The target is a DUF4258 domain-containing protein from the Microgenomates group, or possibly one domain of it: MKIIYTKHAEEKLGTKEAKKFRITKSKIEIITKKPITQENLATGLVRAFGLVDEFRSLCIVYKKENGKIKIITFFPAEKGRYENKILS

The starting binder is a nanobody: QVQLQESGGGLVQAGGSLRLSCAASGYNFDDFLSGWYRQAPGKEREFVAAIVLEDNTVYADSVKGRFTISRDNAKNTVYLQMNSLKPEDTAVYYCAADDLRRFGKDYWGQGTQVTVSS

A model of the two together, with the target as the first chain:
Amino acid sequence: MKIIYTKHAEEKLGTKEAKKFRITKSKIEIITKKPITQENLATGLVRAFGLVDEFRSLCIVYKKENGKIKIITFFPAEKGRYENKILS
Amino acid sequence: QVQLQESGGGLVQAGGSLRLSCAASGYNFDDFLSGWYRQAPGKEREFVAAIVLEDNTVYADSVKGRFTISRDNAKNTVYLQMNSLKPEDTAVYYCAADDLRRFGKDYWGQGTQVTVSS
């Protein structure tokens, strides 16, 4: 399944914050395909969670559309921030 | 604090149109999913439509092509334009918002009744 990016997601990848958290397209795509957990927000709209590395995590929001995955946005964080909210 | 208030419901004949509005406050649309759900008597609440950012929309199959979700940033309002209405669209319609950064945190309006007569 082909993965494409919104203009918003492309611009966010170029920010100093994305580089600080080591967020790359390769990492986004790995997590999208094999998340630790995911939540269907609505039909065809998914929020996925995974680790960038042993210290950093990533929340990804994507849309399934016409046989493609469209990365809409993402939210990097230090490891542990999202795990507690997933369990609660 | 997030607040959602629906309006625009009412009684309409089959084939007609209605536009629902959801006045929203207390959150940044870029970090939230906005959406519409509905619940008919004796049935489970079901997804209708959702929007992320300005133009990333998704629809339930039952409404695709008839309903359009949109938003107006200046008015901080989410809309559901409902065309070609059918009696099976009769339900209470709920506006909802989900904080994309915080799993399991969502907000709901009080609902507005839509009744489609045959």

The site centres on target strands carrying Leu41, Leu45, Arg47, Val61, Lys63, Ile72 and Phe75, bordered by helices bearing His8, Tyr82, Lys85 and Ile86. The nanobody meets it with its three binding loops, CDR1 to CDR3, and a little framework. Numbering runs sequentially along each chain, without an antibody scheme.

Every structure and binding effect here is a computer prediction, not a measurement. Each trial makes one or more swaps in the template, the best binder so far, and is judged against it.

## Trial 1: position 59

Would Y59T make the binder better?

Prediction: Probably not; it looks unchanged. Neither tyrosine nor threonine holds a steady target contact from this CDR2 position. In the framework, binder Tyr37 loses its hydrogen bond to target Leu41 and binder Phe47 leaves target Thr43, at no evident cost.

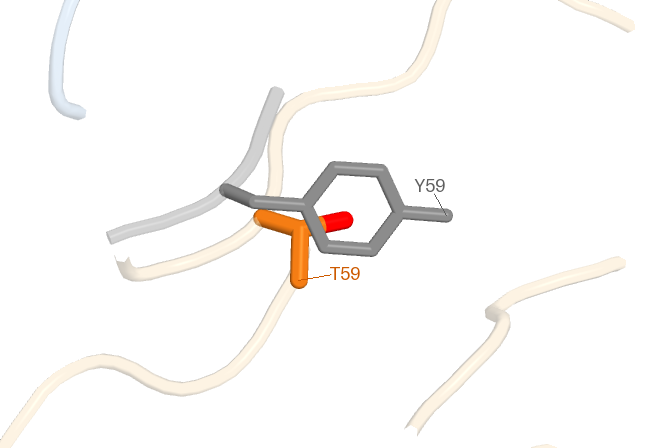
Y59T has no target residue near enough to draw; close-ups show old side chains gray, new ones orange and target residues blue. Throughout, dashed lines are the polar contacts of just the one model drawn; some don't hold up in repeat predictions, and the text doesn't count them.

## Trial 2: positions 33, 59, 100 and 104

Is this binder improved by L33N, Y59G, L100M and G104P together?

Prediction: It appears not; binding worsens sharply, and no reliable complex emerges. In the template, binder Leu33 rests against target Leu41 and Leu45, and binder Leu100 against Val61 and Phe75. Disturbing those hydrophobic contacts could be costly, but no single swap can be blamed.

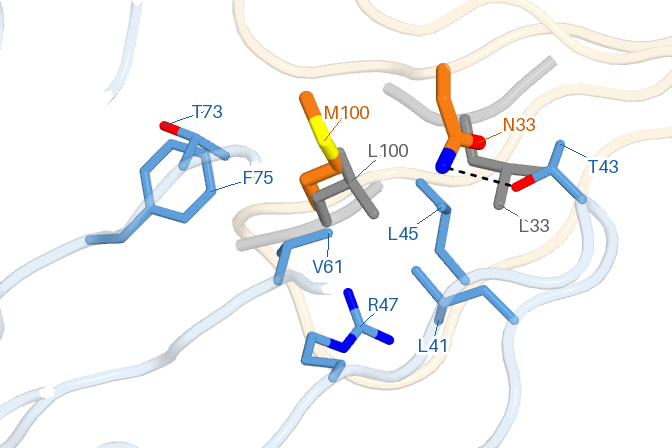
L100M and L33N, with target Leu41, Leu45, Val61 and Phe75.

## Trial 3: position 104

Is the G104K variant better, worse, or the same as the template?

Prediction: Better. Like the glycine, this CDR3 lysine only grazes target Glu39 and Arg47. A positive charge might suit the nearby glutamate, but no salt bridge appears, so the contacts leave the gain unexplained. G104K joins the template.

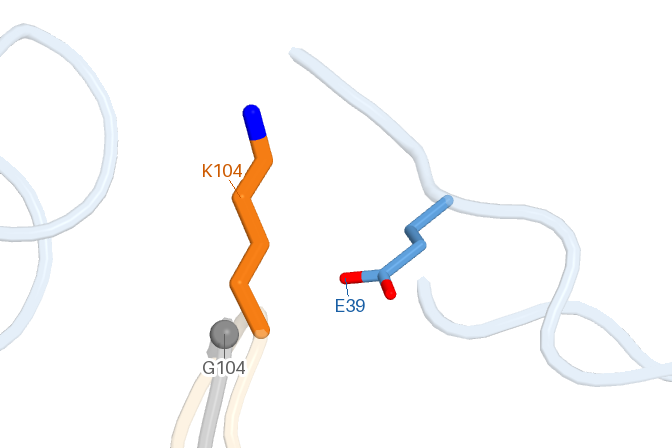
G104K, with target Glu39.

## Trial 4: position 99

Would D99G make the binder better?

Prediction: Probably not; it looks worse. Glycine keeps the aspartate's backbone hydrogen bond to target Arg47, though binder Asn56 loses its bond to target Lys70. Glycine allows more backbone freedom, so it may loosen CDR3 where the loop needs to hold its shape.

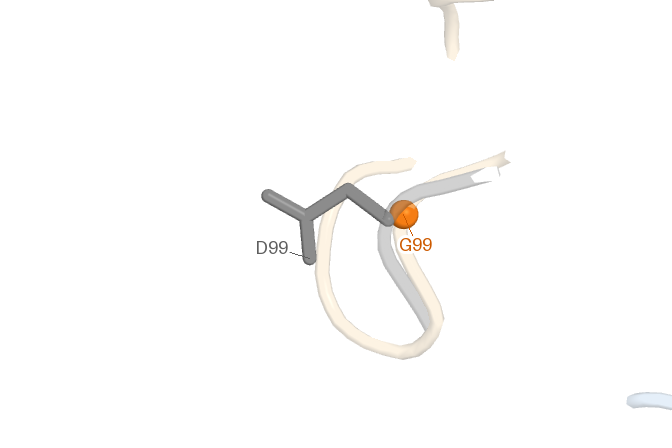
D99G, with no target residue near enough to draw.

## Trial 5: positions 58, 99, 100 and 102

Is this binder improved by combining V58I, D99G, L100D and R102S?

Prediction: It appears not; binding is much worse, with no dependable docking. D99G is already unfavorable alone, and L100D puts a charge where leucine meets hydrophobic target Val61 and Phe75. Binder Val58, against target Leu45 and Lys63, and Arg102, backbone-bonded to target Arg47, change too, so the causes remain tangled.

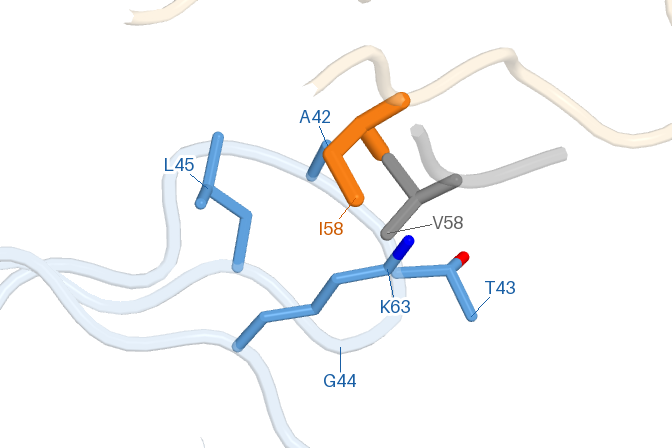
V58I, with target Thr43, Gly44, Leu45 and Lys63.

## Trial 6: position 98

Does D98V leave the binder better, worse, or the same?

Prediction: Better. The CDR3 aspartate forms a salt bridge with target Arg47 but also lies near the like-charged Glu39. Valine gives up both and just brushes target Leu41, while binder Leu33 slips off target Leu45. Removing the repulsion, and the cost of stripping water from a charge, plausibly outweighs the lost bridge. D98V is carried forward.

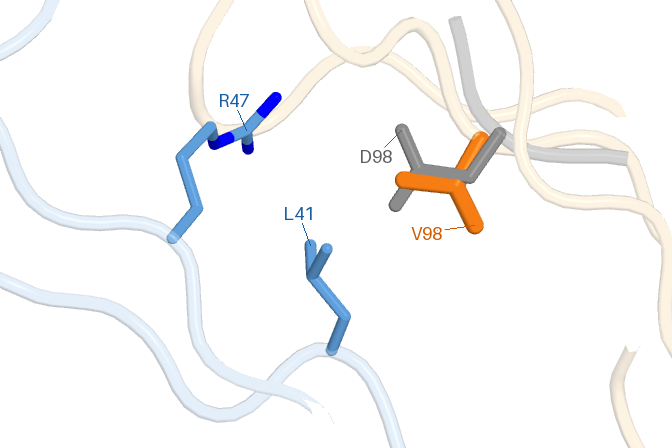
D98V, with target Leu41 and Arg47.

## Trial 7: position 100

Would L100Y make the binder better?

Prediction: Probably not; it looks far worse. Tyrosine retains leucine's backbone bond to target Arg47 and its contacts with Val61 and Phe75, and also reaches Thr73. Binder Leu33 regains target Leu45, while binder Phe103 leaves target Glu39. The larger, hydroxyl-tipped ring may fit this hydrophobic spot poorly: touching more need not mean fitting better.

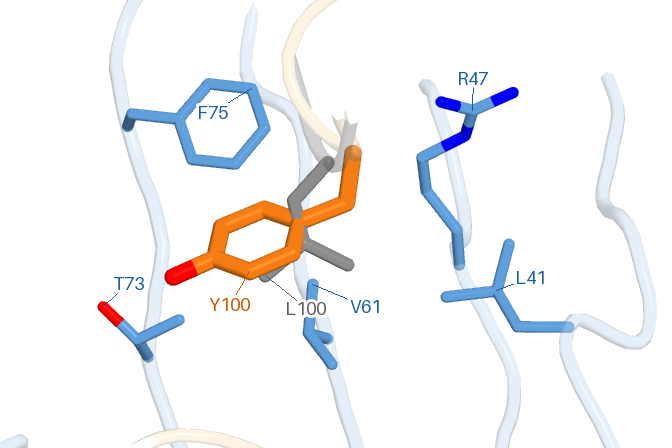
L100Y, with target Arg47, Val61, Thr73 and Phe75.

## Trial 8: position 102

Is this binder improved by R102L?

Prediction: It appears not; little changes. Leucine preserves the backbone bond to target Arg47, removes arginine's like-charge approach to Lys85 and leans on Tyr82. That sounds helpful, yet the tie suggests that this CDR3 side chain matters little here. The template keeps arginine.

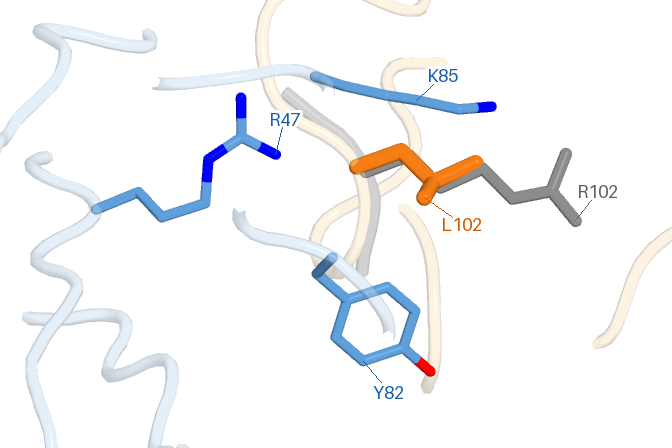
R102L, with target Arg47, Tyr82 and Lys85.

## Trial 9: positions 53, 58, 100 and 101

With L53M, V58I, L100F and R101Y, is the variant better, worse, or the same?

Prediction: Much worse. The variant finds no convincing position on the target. All four swaps alter contacting residues, including binder Leu53 against target His8 and Ile72, and binder Arg101 against Phe75. Phenylalanine at 100 may share tyrosine's difficulty, though this trial cannot isolate it.

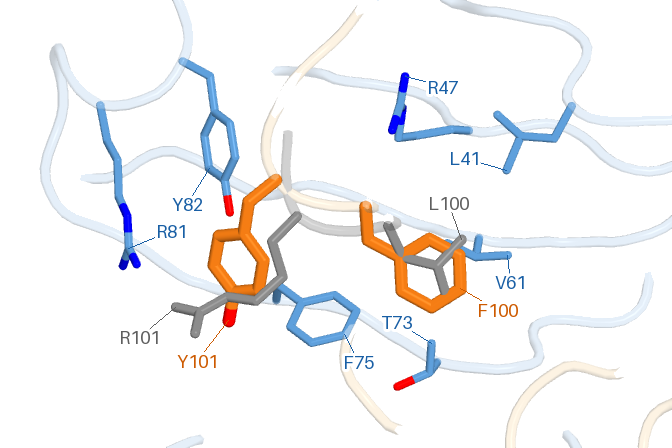
L100F and R101Y, with target Arg47, Val61, Phe75 and Tyr82.

## Trial 10: position 100

Would L100R make the binder better?

Prediction: Probably not; it looks far worse. This swap alone leaves no trustworthy complex. A long, positive side chain replaces the leucine lying against target Val61 and Phe75, close to the positive Arg47. Taken with tyrosine, it suggests that the spot wants a hydrophobic side chain of modest size.

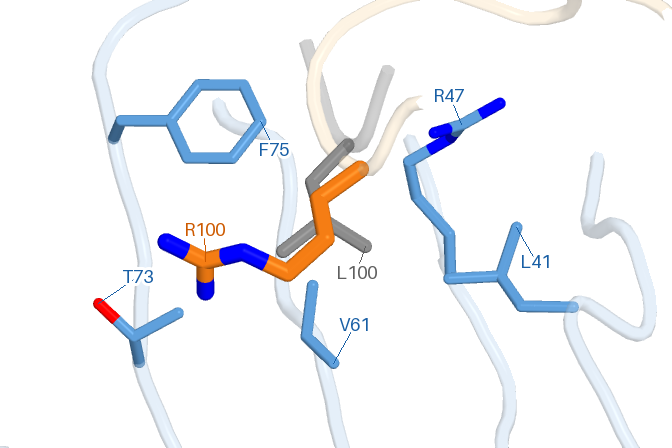
L100R, with target Arg47, Val61 and Phe75.

## Trial 11: position 104

Is this binder improved by K104H?

Prediction: It appears not; binding stays about level. Lysine skims target Glu39 and Arg47, whereas histidine skims Arg47, Ile86 and Ser88. Neither engages firmly, which may explain why they are interchangeable here.

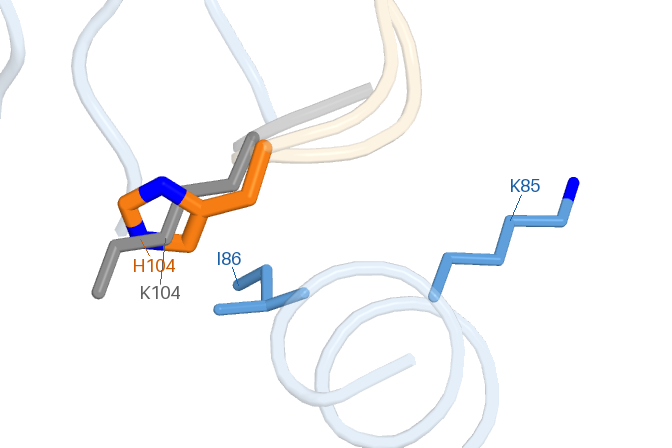
K104H, with target Lys85 and Ile86.

## Trial 12: position 101

Is the R101P variant better, worse, or the same as the template?

Prediction: About the same. Proline touches target Phe75 just as arginine does, suggesting that the charge is dispensable. Binder Asp31 and Leu33 pick up target Phe75 and Leu45 respectively, but binder Arg102 nears the like-charged target Arg81 and binder Phe103 loses Glu39. These shifts may cancel.

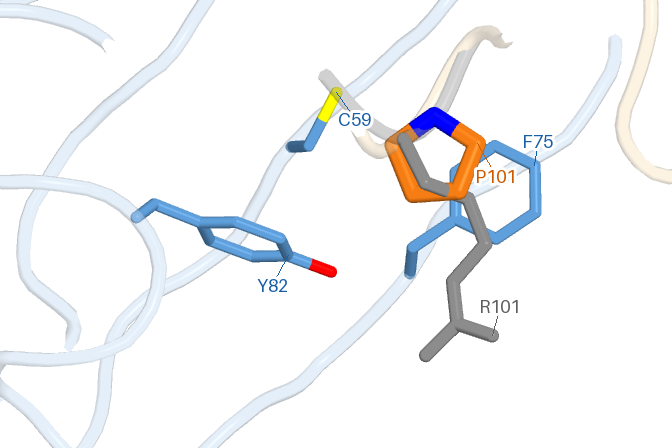
R101P, with target Cys59, Phe75 and Tyr82.

## Trial 13: positions 53, 58, 100 and 101

Would L53F, V58A, L100K and R101Y together make the binder better?

Prediction: Probably not; it looks far worse, and its placement is uncertain. Lysine at 100 brings a positive charge toward target Val61 and Phe75, as arginine did. That could suffice, but the resized side chains facing target Ile72, Leu45 and Phe75 may also contribute.

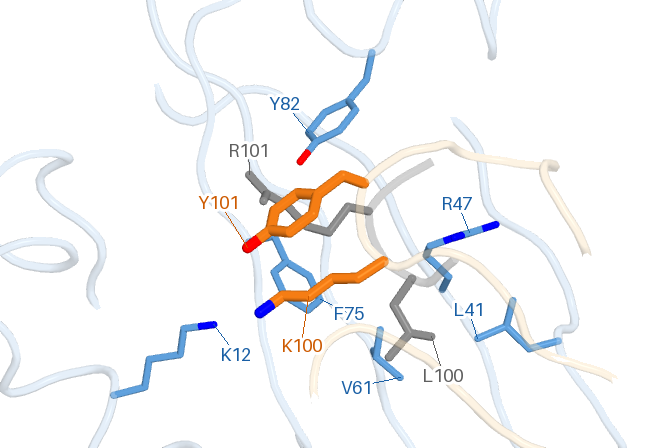
L100K and R101Y, laid onto the template's pose, with target Arg47, Val61, Phe75 and Tyr82.

## Trial 14: position 104

Is this binder improved by K104G?

Prediction: It appears not; there is no clear difference. Glycine loses lysine's faint contact with target Glu39 and still grazes Arg47. Undoing an earlier gain thus costs nothing evident. Perhaps lysine matters less once binder Asp98 is gone, though the contacts do not settle it. Lysine stays.

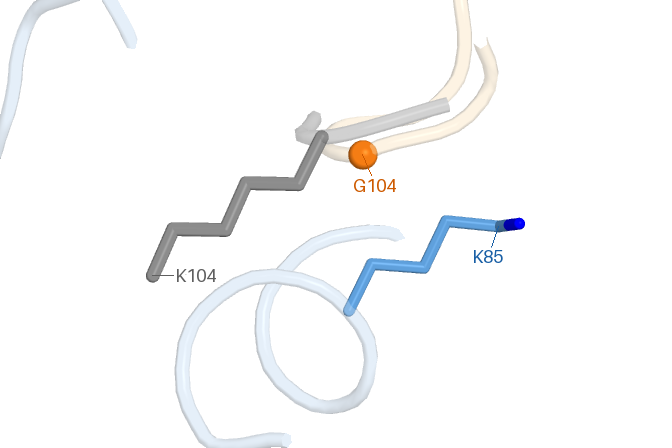
K104G, with target Lys85.

## Trial 15: position 53

Does L53N leave the binder better, worse, or the same?

Prediction: Worse. In CDR2, leucine covers target His8 and Ile72, while the polar asparagine keeps only His8. Losing the hydrophobic contact is the likely cost, and a new salt bridge from binder Arg101 to target Glu17 does not repay it.

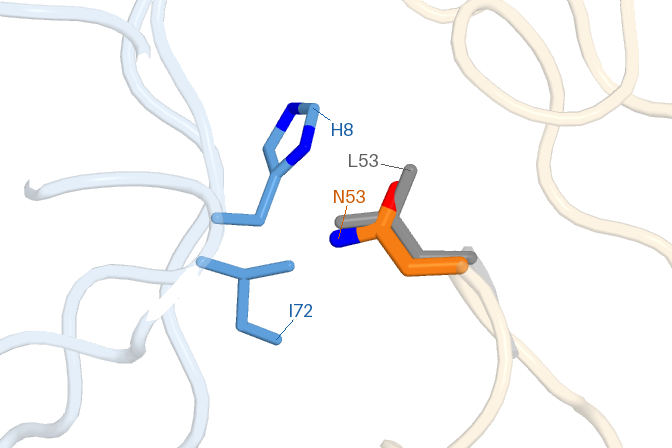
L53N, with target His8 and Ile72.

## Trial 16: position 58

Would V58L make the binder better?

Prediction: Probably not; it looks much worse. Leucine keeps valine's contacts with target Leu45 and Lys63 and extends to Gly44, while binder Leu33 shifts from target Leu41 to Leu45. The longer side chain may crowd this part of CDR2 and nudge the binder out of place.

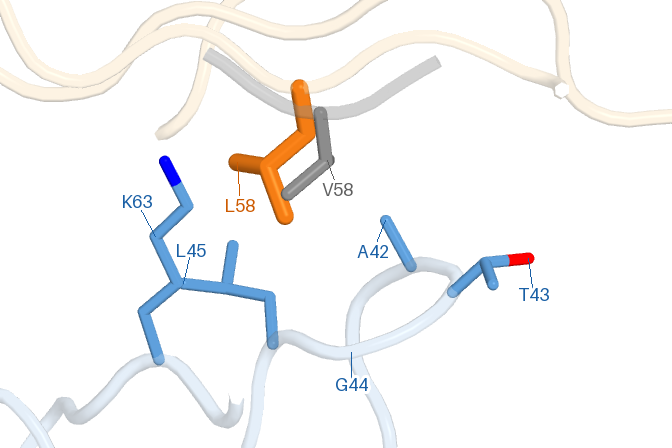
V58L, with target Gly44, Leu45 and Lys63.

## Trial 17: position 103

Is this binder improved by F103I?

Prediction: It appears not; binding is about the same. The CDR3 phenylalanine lies against target Glu39, Arg47, Cys59 and Ile86. Isoleucine keeps Ile86 and trades the rest for Phe49 and Lys85, so an aromatic ring seems optional here.

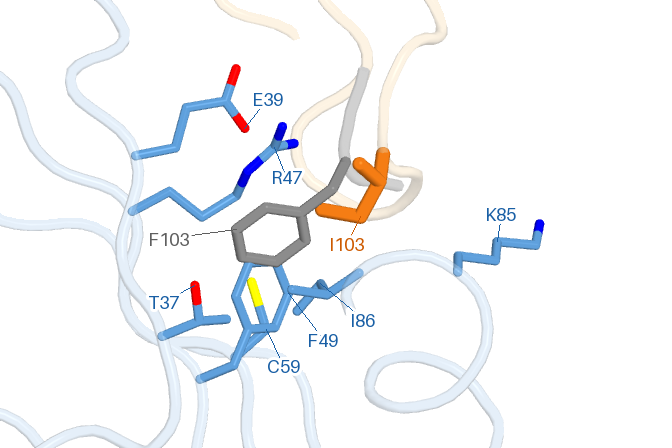
F103I, with target Arg47, Phe49, Cys59, Lys85 and Ile86.

## Trial 18: positions 34, 102, 103 and 105

With S34N, R102L, F103P and K105A, is the variant better, worse, or the same?

Prediction: Much better. Leucine at 102 keeps the backbone bond to target Arg47 and removes the like charge near Lys85. Proline at 103 gives up Glu39, Arg47 and Cys59 to nestle against target Tyr82, Lys85 and Ile86. Binder Lys104 now hydrogen-bonds to the backbone of target Ile86, and binder Asp31 and Leu33 gain target Phe75 and Leu45 respectively. Positions 34 and 105 have no steady target contact before or after.

Proline may stiffen CDR3 in a useful shape, and shedding positive charge may suit this basic surface. Still, R102L alone was neutral and the others are untested singly, so the credit belongs to the group. All four are kept.

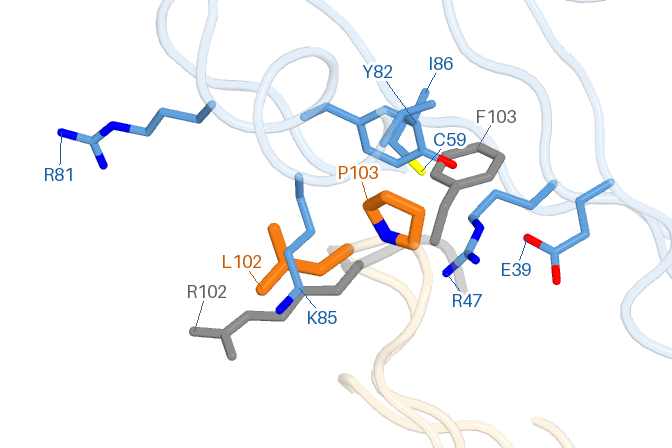
F103P and R102L, with target Arg47, Tyr82, Lys85 and Ile86.

## What the target wants

The best design overall carries S34N, D98V, R102L, F103P, G104K and K105A: QVQLQESGGGLVQAGGSLRLSCAASGYNFDDFLNGWYRQAPGKEREFVAAIVLEDNTVYADSVKGRFTISRDNAKNTVYLQMNSLKPEDTAVYYCAAVDLRLPKADYWGQGTQVTVSS

It is predicted to bind far better than the starting nanobody, with a confidently modelled interface.

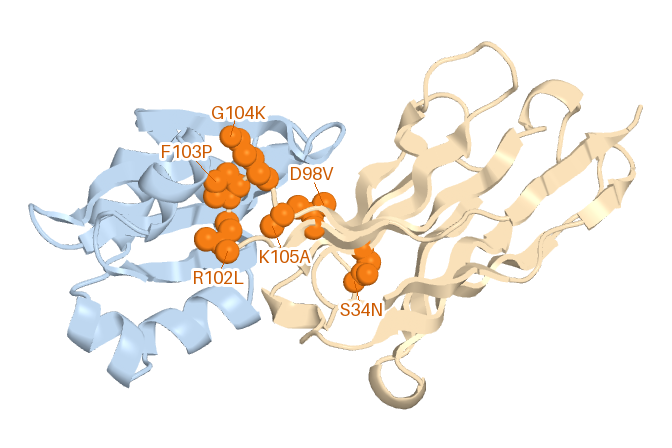
The final complex, with the target pale blue, the binder pale orange and side chains that differ from the start as orange spheres.

The predictions favor well-fitted hydrophobic side chains over the target's strands: binder Leu100 on Val61 and Phe75, binder Val58 on Leu45 and Lys63, and binder Leu53 on His8 and Ile72. Binder Leu33 and Val52 also cover this surface, though neither is tested alone.

Around that core, the modelled interface uses backbone hydrogen bonds from binder positions 99, 100 and 102 to target Arg47. The predictions favor valine over aspartate at 98, and aspartate over glycine at 99. Positions 101 to 104 tolerate more variety, with the best result pairing Leu102 and Pro103 while Lys104 bonds to the backbone of target Ile86 and Ser88.

They argue against a charge or bulky ring at 100, a longer side chain at 58 and a small polar one at 53. An added contact or salt bridge appears to count for less here than preserving the fit of that hydrophobic core.